Researcher: How does a small protein grip a site where exposed strands and greasy side chains lie among charged groups? It has to cover the nonpolar surface while leaving polar atoms with partners. Our target is a PEPxxWA-CTERM sorting domain-containing protein from an uncultured Sphingomonas species, and the binder has 64 residues.

The target sequence is: MKKFLLAAILATCGIADANAAPLIWTLHDVRFVDGGTAEGWLSFDSDAGKIGDFAITVSAGTNAAFTAATYSSSNTNSVIFDNSTLGIDHPGKLYLFRMKDSNRQFRIAAAGLPSASGGSIDLIGTAFTGECFACYPWRGFSNLGSITSAAVPEPATWAMMILGFGMVGAAARRRRQHVGVSFS

The starting binder is: MIIDGHHLMVGEVFNEESSDENELYELYIFDKDARQLFMDDADTSDIDEAREEVKEAYEAFIAQ

Co-folded model of the target and the binder:
Amino acid sequence: MKKFLLAAILATCGIADANAAPLIWTLHDVRFVDGGTAEGWLSFDSDAGKIGDFAITVSAGTNAAFTAATYSSSNTNSVIFDNSTLGIDHPGKLYLFRMKDSNRQFRIAAAGLPSASGGSIDLIGTAFTGECFACYPWRGFSNLGSITSAAVPEPATWAMMILGFGMVGAAARRRRQHVGVSFS
Amino acid sequence: MIIDGHHLMVGEVFNEESSDENELYELYIFDKDARQLFMDDADTSDIDEAREEVKEAYEAFIAQ
């Protein structure tokens, strides 16, 4: 009797969690032609194809038009376009971060789509990528960099281990499974 | 969509604090050098209608 309830609960939990929790993607080695850099992170929900929270800080370089600033969800709208709509023959999307008050924009394009599995995705250069104030002035990238996210344990993997798919139980990497998901 | 070197685009927008609301799209027109010529919120939550709205904005833009 109780074993049926446990199995039902486990199956429900595994299925319900199969939809992605958003991953945090971190910018690496993104540099502007004027010596400034872009550093920070964004949250991306790969099932919904949407940006969540983010904080991206650009530094000043030799172009005086571009002071140091931080793009965050409190001061910035994030907008996503398919690269195909830009006439770019490359899979992926353009990510445009536009400050609400100044129309300062940080625009990056990714070589692939962020996935629930994480990994590393190279940023790509197009006519649209760089930083600008809507139209002018403009600074391009001297190095495009990448975005990365750590792998996330898949809910299906947890469900298979709990259901005893190997019936092996303890040999798995679960740390009491049960408790290892409490998370920092 | 590209018309005479202009990129007519509908972008998906969301904020961390979004609720059930209808401002899902922004309408953009960029020139051939990727400079923004126009931006406005779409009046609809339907992507096909938003695409018509950006075309209408372009027609008004070139009529000036």
């Amino acid at each position: 009797m109780k074993k049926f309830l446990l199995a039902a609960i486990l199956a429900t939990c595994g299925i319900a969690d199969a939809n992605a929790a958003p991953l945090i993607w971190t910018l690496h080695d993104v540099r502007f032609v004027d010596g400034g850099t872009a550093e920070g992170w964004l949250s991306f929900d790969s099932d919904a194809g949407k940006i969540g929270d983010f904080a991206i800080t650009v530094s000043a370089g030799t172009n005086a038009a571009f002071t140091a600033a931080t793009y965050s969800s409190s001061n910035t709208n994030s907008v996503i376009f398919d690269n195909s709509t830009l006439g770019i023959d490359h899979p992926g999307k353009l990510y445009l971060f536009r400050m609400k008050d100044s129309n300062r924009q940080f625009r990056i394009a990714a070589a692939g789509l962020p996935s629930a599995s994480g990994g590393s995705i190279d940023l790509i250069g197009t006519a649209f990528t760089g930083e600008c104030f809507a139209c002018y002035p403009w600074r391009g990238f001297s190095n495009l960099g990448s975005i990365t996210s750590a792998a996330v344990p898949e809910p299906a993997t947890w469900a298979m281990m709990i259901l005893g798919f190997g019936m092996v139980g303890a040999a798995a990497r679960r740390r009491r499974q049960h408790v290892g998901v409490s998370f920092s | 969509m590209i018309i005479d070197g202009h990129h007519l685009m509908v972008g998906e927008v969301f904020n961390e604090e979004s609720s059930d609301e209808n401002e899902l799209y922004e309408l953009y027109i960029f020139d051939k050098d990727a400079r923004q010529l126009f931006m406005d919120d779409a009046d609809t939550s339907d992507i096909d209608e938003a695409r018509e709205e950006v075309k209408e904005a372009y027609e008004a833009f070139i009529a000036q």

Modeller: Every structure and binding outcome here is a prediction from modelled complexes, not a measurement. Substitutions are all in the binder, and each mutant is compared with the parent sequence, meaning the best design so far.

Researcher: What does Glu12 to Leu do? Glu12, in the binder's second strand, forms a backbone hydrogen bond with target Ile80.

Modeller: It is predicted to destabilize the complex, and the mutant has no reliable placement on the target. Leucine keeps the same backbone groups, so that bond offers no obvious explanation. Glu12 stays.

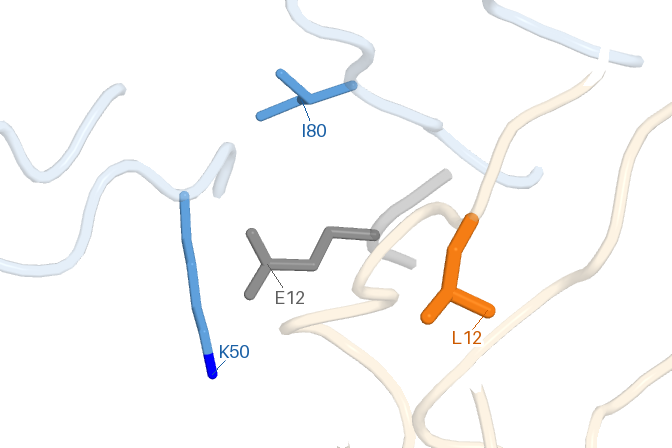
Glu12 to Leu, overlaid on the parent's pose near target Lys50 and Ile80, with the old side chain gray, the new one orange and target residues blue. Dashes in these pictures mark polar contacts in a single prediction; the text goes by what most predictions agree on, which may be fewer bonds.

Researcher: And His7 to Tyr? On the same strand, His7 rests against target Phe128.

Modeller: The prediction is a more stable complex. Tyr7 keeps Phe128 and also reaches target Leu86, so the larger ring probably covers more nonpolar surface. This mutant becomes the parent sequence.

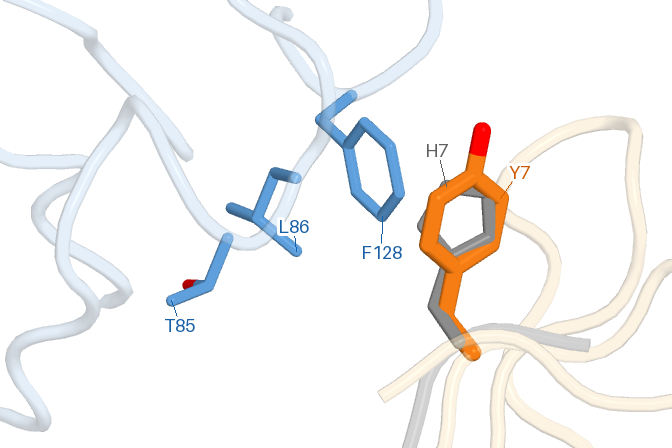
His7 to Tyr, with target Thr85, Leu86 and Phe128.

Researcher: What about Met9 to Gln, Phe30 to Val and Met39 to Gln together? Met9 touches target Phe81, Thr85 and Leu86, Phe30 touches Phe81 and Phe128, and Met39 lies against Arg98.

Modeller: Together they are predicted to destabilize the complex, leaving its arrangement uncertain. Polar amides and a smaller side chain plausibly cover the target's hydrophobic patch less well, though no single substitution can be blamed. None is kept.

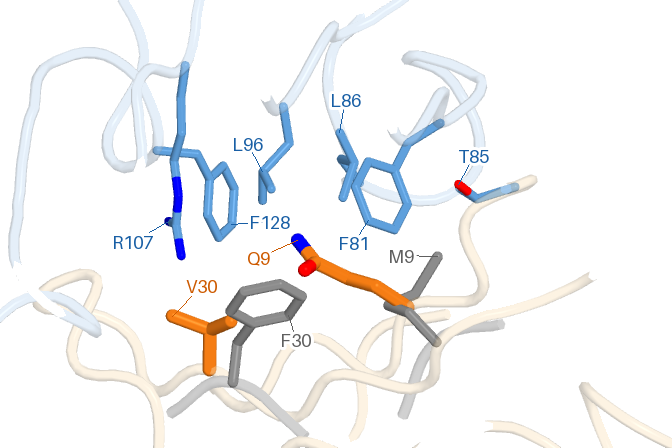
Met9 to Gln and Phe30 to Val, with target residues including Phe81, Leu86 and Phe128.

Researcher: Consider Glu26 to Met, Asp33 to Pro and Arg35 to Ala. Glu26, in the third strand, hydrogen-bonds to target Asn77 and forms a salt bridge with Arg98. In the following loop, Asp33 grazes target Ala127, while Arg35 lies against Cys135 and bonds to its backbone.

Modeller: A large destabilization is predicted, with no dependable binding geometry. Methionine and alanine cannot make those polar bonds, and proline restricts the loop. Any of these could contribute, and the parent sequence stands.

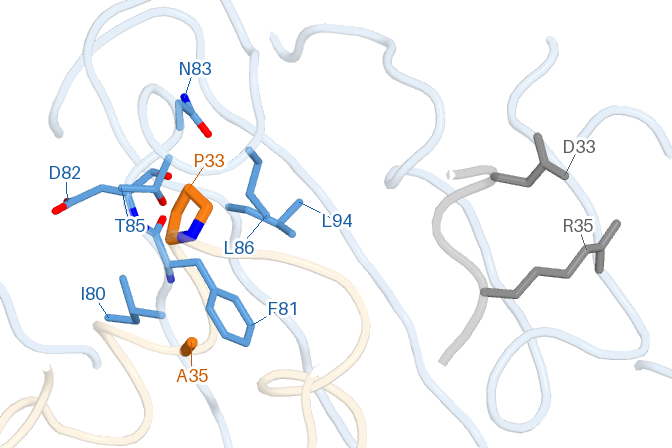
Asp33 to Pro and Arg35 to Ala, overlaid on the parent's pose, with target residues including Ile80, Phe81 and Leu86.

Researcher: What if Glu26 to Trp is the only substitution, at that partner of target Asn77 and Arg98?

Modeller: That is predicted to destabilize the complex. Trp26 contacts target Asn77 and Val79, but the hydrogen bond and salt bridge are gone. Extra bulk apparently cannot replace a negative charge beside the arginine, so Glu26 remains.

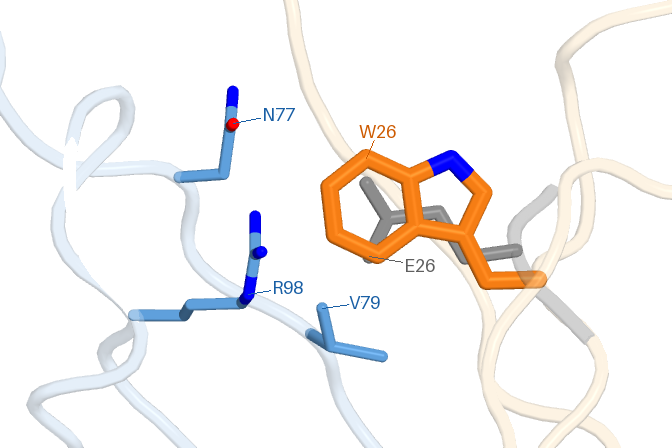
Glu26 to Trp, with target Asn77, Val79 and Arg98.

Researcher: How does Met9 to Ile fare, where methionine spans target Phe81, Thr85 and Leu86?

Modeller: The modelled complex is less stable. Ile9 keeps Phe81 and Leu86 but loses Thr85, and a new contact between binder Glu17 and target Ser74 does not compensate. Methionine's longer, flexible chain probably fits better than a branched one, and it stays.

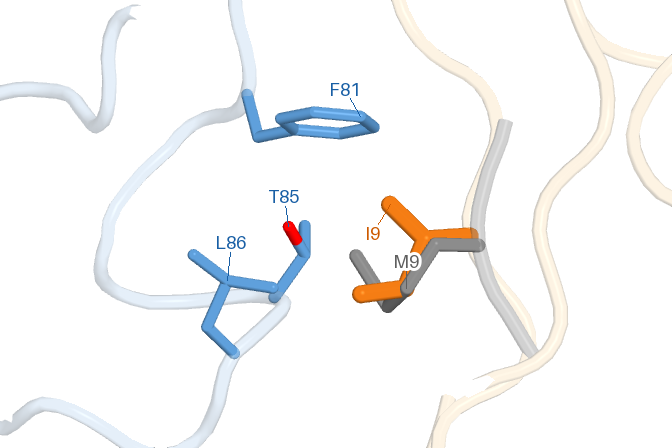
Met9 to Ile, with target Phe81, Thr85 and Leu86.

Researcher: And Gly11 to Asn? This strand glycine only brushes target Val79, Ile80 and Phe81.

Modeller: It is predicted to destabilize the complex severely, and no trustworthy pose emerges. The binder's strand runs close to the target here, so an amide side chain may be too bulky or find no partner. Gly11 is retained.

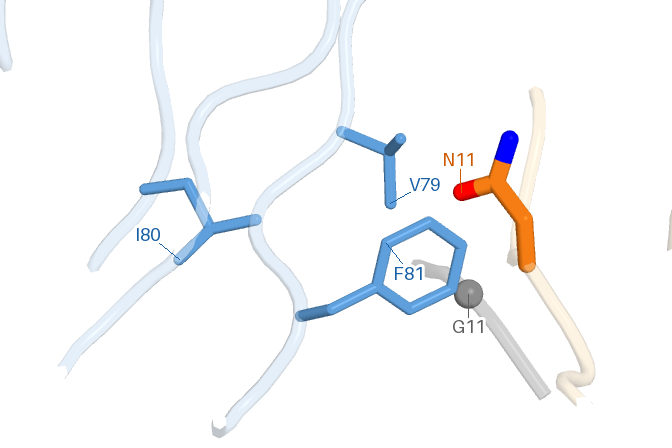
Gly11 to Asn, with target Val79, Ile80 and Phe81.

Researcher: What about Asp33 to Glu, at the loop position that grazes target Ala127?

Modeller: Predicted stability is about the same. Glu33 keeps the charge and the marginal contact, which likely explains why, although binder Tyr28 loses touch with target Val79. The substitution is not adopted.

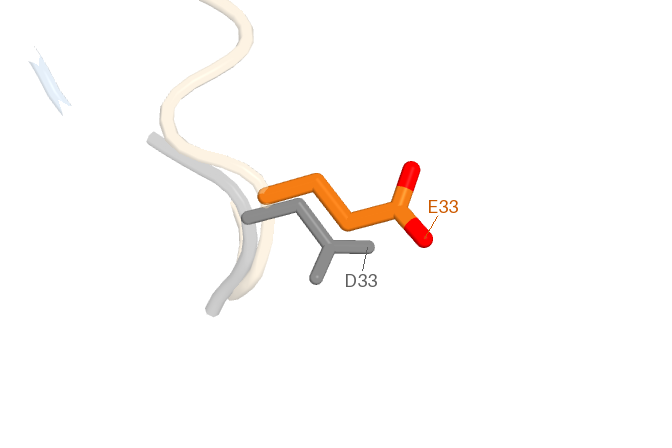
Asp33 to Glu, with no target residue near enough to draw.

Researcher: Take Tyr7 to Pro, Phe14 to Leu and Glu17 to Asp. Tyr7 touches target Leu86 and Phe128. In a loop, Phe14 lies against target Lys50 and bonds through its backbone to Ser78, while Glu17 forms a salt bridge with Lys100.

Modeller: The combination is predicted to destabilize the complex. The binder shifts, and none of the new residues holds a lasting target contact. Proline may disturb the strand, and the shorter side chains may fall short of their partners, but these effects cannot be separated. The parent sequence is unchanged.

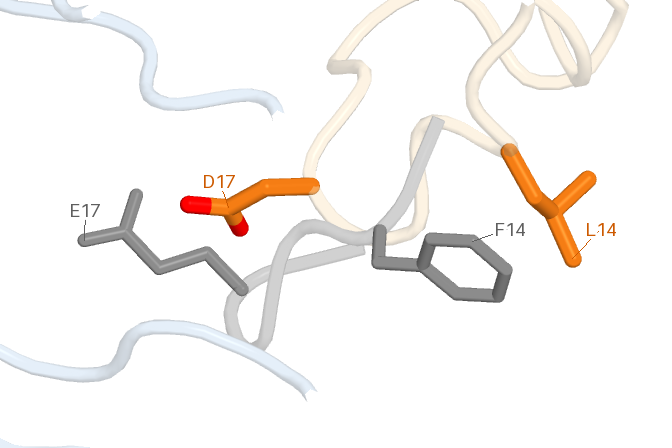
Phe14 to Leu and Glu17 to Asp in superimposed binders, with no target residue near enough to draw.

Researcher: What follows from Gly11 to Ala, Phe14 to Tyr and Arg35 to His? The original residues lie by target Val79 to Phe81, by Lys50 and Ser78, and by Cys135, respectively.

Modeller: The complex is predicted to lose stability. Ala11 settles against target Val79 and Phe81, but Tyr14 only skims Ile51 and Ser78, and His35 touches Cys135 without the hydrogen bond. Binder Glu12 also loses its bond to target Ile80, and Tyr28 its contact with Val79. The lost bonds may outweigh the added packing, and nothing carries forward.

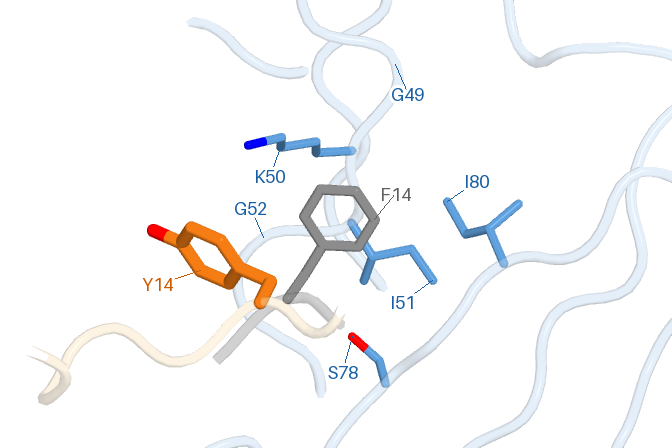
Phe14 to Tyr, with target residues including Lys50, Ile51 and Ser78.

Researcher: And Ala34 to Gly? This loop alanine touches target Ala127 and Phe128, and its backbone bonds to Arg107.

Modeller: This is predicted to stabilize the complex. Gly34 keeps the Arg107 bond but gives up the packing, and binder Tyr28 loses target Val79, so the contacts do not explain the gain. Glycine may let the loop turn with less strain. It joins Tyr7 in the parent sequence.

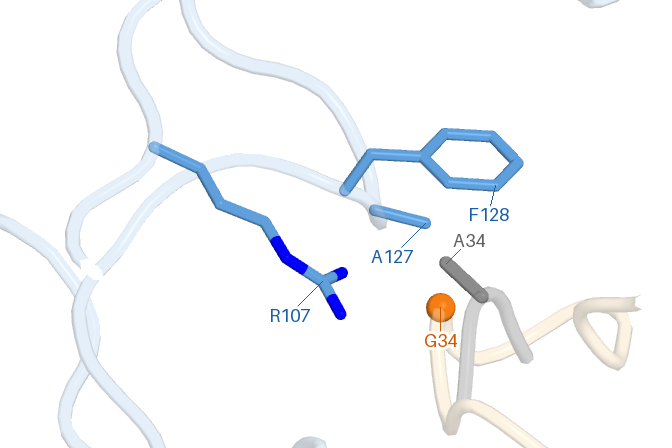
Ala34 to Gly, with target Arg107, Ala127 and Phe128.

Researcher: What does His6 to Tyr do, at a strand position with no persistent target contact?

Modeller: It leaves predicted stability essentially unchanged. Tyr6 does not engage the target either, and the loss of a hydrogen bond from binder Phe14 to target Ser78 has little apparent cost. His6 stays.

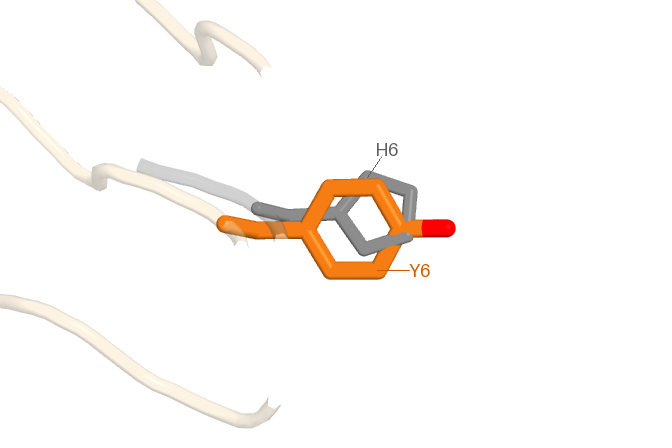
His6 to Tyr, with no target residue near enough to draw.

Researcher: And Lys32 to Glu, reversing a charge that just reaches target Ala127?

Modeller: The complex is predicted to be about as stable as before. Glu32 makes the same glancing contact, suggesting that charge matters little at this loop position. Lys32 is retained.

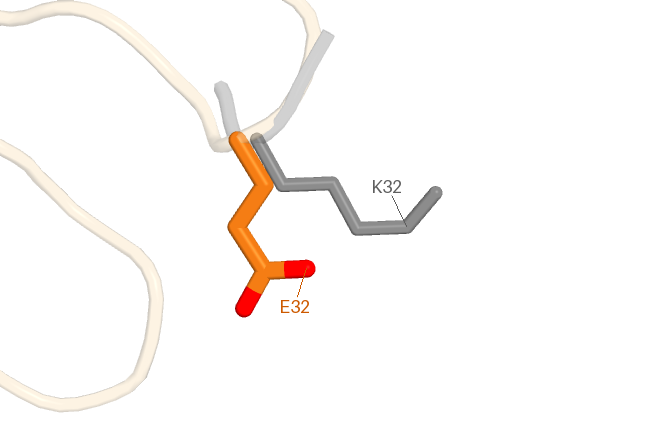
Lys32 to Glu, with no target residue near enough to draw.

Researcher: How about Gly11 to Ser, Glu12 to Phe and Glu17 to Asp? Gly11 brushes target Val79 to Phe81, Glu12 has its backbone bond to Ile80, and Glu17 now skims Ser73 and Ser74.

Modeller: They are predicted to destabilize the complex, and the binder moves. Ser11 contacts target Val79 and Phe81 and bonds to the Ile80 backbone, but Phe12 only grazes Ser78 and Val79, and Asp17 has no regular partner. Binder Glu26 and Tyr28 regain target Asn77 and Val79, respectively. The shifted pose may leave the new ring poorly buried. The set is dropped.

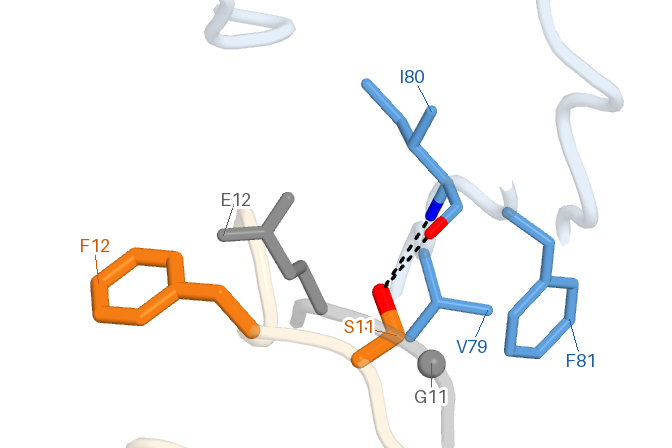
Gly11 to Ser and Glu12 to Phe, with target Val79, Ile80 and Phe81.

Researcher: Suppose Gly11 to Ser and Glu12 to Phe, at those same sites by target Ile80, come with Asp20 to Pro. Asp20 is in a loop, without a stable target contact.

Modeller: That mutant is predicted to stabilize the complex greatly, and becomes the parent sequence. Ser11 makes the same contacts, while Phe12 now nestles against target Lys50, Ile51 and Ile80. Binder Phe14 moves from Lys50 and Ile80 to Gly52, Asp53 and Phe54, so the rings cover neighbouring surfaces. Pro20 stays clear of the target. It may shape the loop favorably, or keeping Glu17 may matter, since both mutants with Asp17 shift. No substitution earns the credit alone.

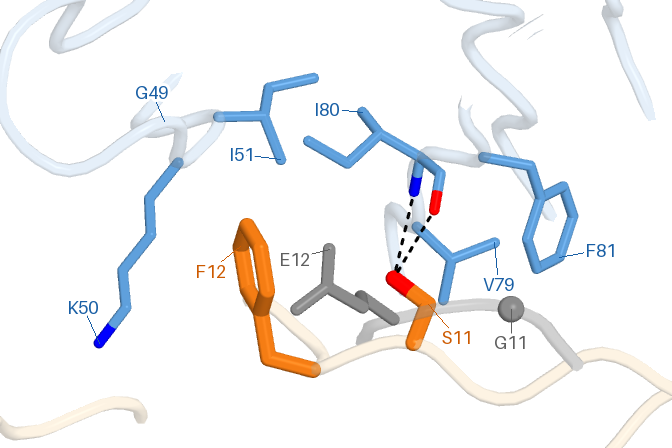
Gly11 to Ser and Glu12 to Phe, with target residues including Lys50, Ile51, Ile80 and Phe81.

Researcher: What about Glu21 to Asp, at a loop position that does not engage the target?

Modeller: No appreciable change in stability is predicted. Asp21 also makes no lasting contact, so its shorter reach probably matters little. Glu21 remains.

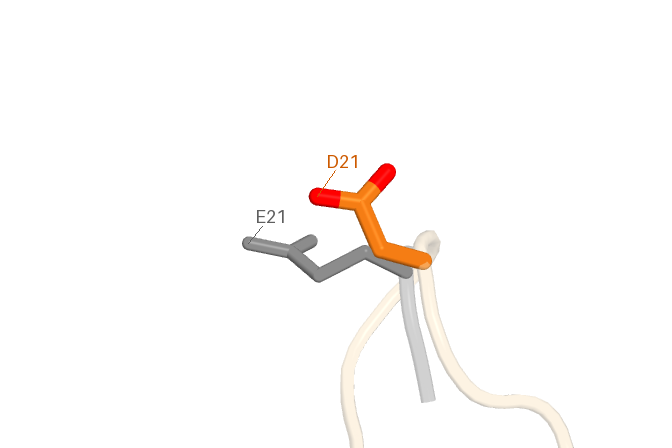
Glu21 to Asp, with no target residue near enough to draw.

Researcher: And Asp40 to Glu, in the fourth strand and also without a target partner?

Modeller: The predicted effect on the complex is neutral. Glu40 keeps the charge and finds no partner, and binder Phe14 picks up target Ile51 without evident benefit. Asp40 stays.

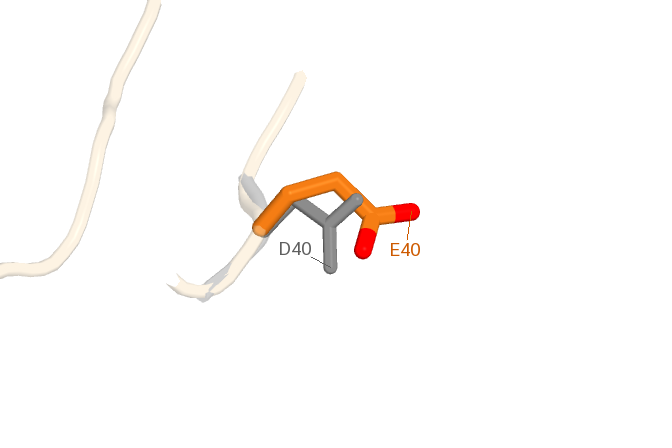
Asp40 to Glu, with no target residue near enough to draw.

Researcher: What does Phe14 to Leu do alone? The ring lies against target Gly52, Asp53, Phe54 and Ser73, and the backbone bonds to Ser78.

Modeller: It is predicted to destabilize the complex sharply. Leu14 touches target Ile51 and Gly52 and keeps the backbone pairing with Ser78, but loses Asp53, Phe54, Ser73 and the other Ser78 bond. Binder Val13 gains target Val79, which is not enough. Leucine probably cannot cover this surface as a flat ring does, so Phe14 stays.

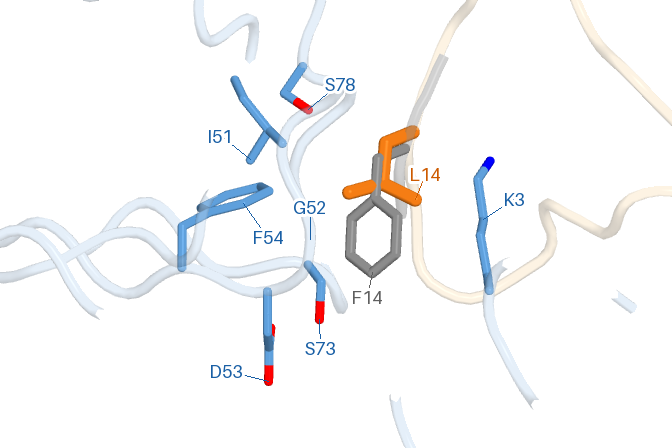
Phe14 to Leu, with target residues including Gly52, Asp53, Phe54 and Ser78.

Researcher: Which design is best overall?

Modeller: The one carrying Tyr7, Ser11, Phe12, Pro20 and Gly34. It is predicted to form a far more stable complex than the starting binder, with a confidently modelled interface.

Its sequence is: MIIDGHYLMVSFVFNEESSPENELYELYIFDKDGRQLFMDDADTSDIDEAREEVKEAYEAFIAQ

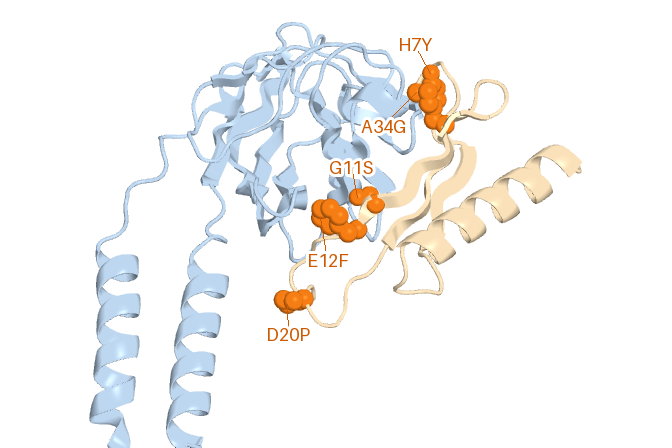
The whole final complex, with the target pale blue, the binder pale orange and side chains that differ from the start as orange spheres.

Researcher: What does this target want from a binder?

Modeller: The predictions favor covering target Phe81, Leu86, Leu96 and Phe128 with aromatic rings at binder positions 7, 28 and 30 and a flexible methionine at 9. Along the target's strands, they favor a small residue at 11 and phenylalanine at 14. Ser11 and Phe12 are favored together in the design that also has Pro20 and Glu17.

The modelled polar anchors are binder Glu26 with target Arg98 and Asn77, the Phe14 backbone with Ser78, and the Gly34 backbone with Arg107. Binder Arg35 and Gln36 meet target Cys135 and Gln105 alongside. Positions 6, 21, 32, 33 and 40 tolerate their single substitutions without predicted gain.

The predictions argue against isoleucine at 9, asparagine at 11, leucine at 12 or 14, and trading the charge at 26 for hydrophobic bulk.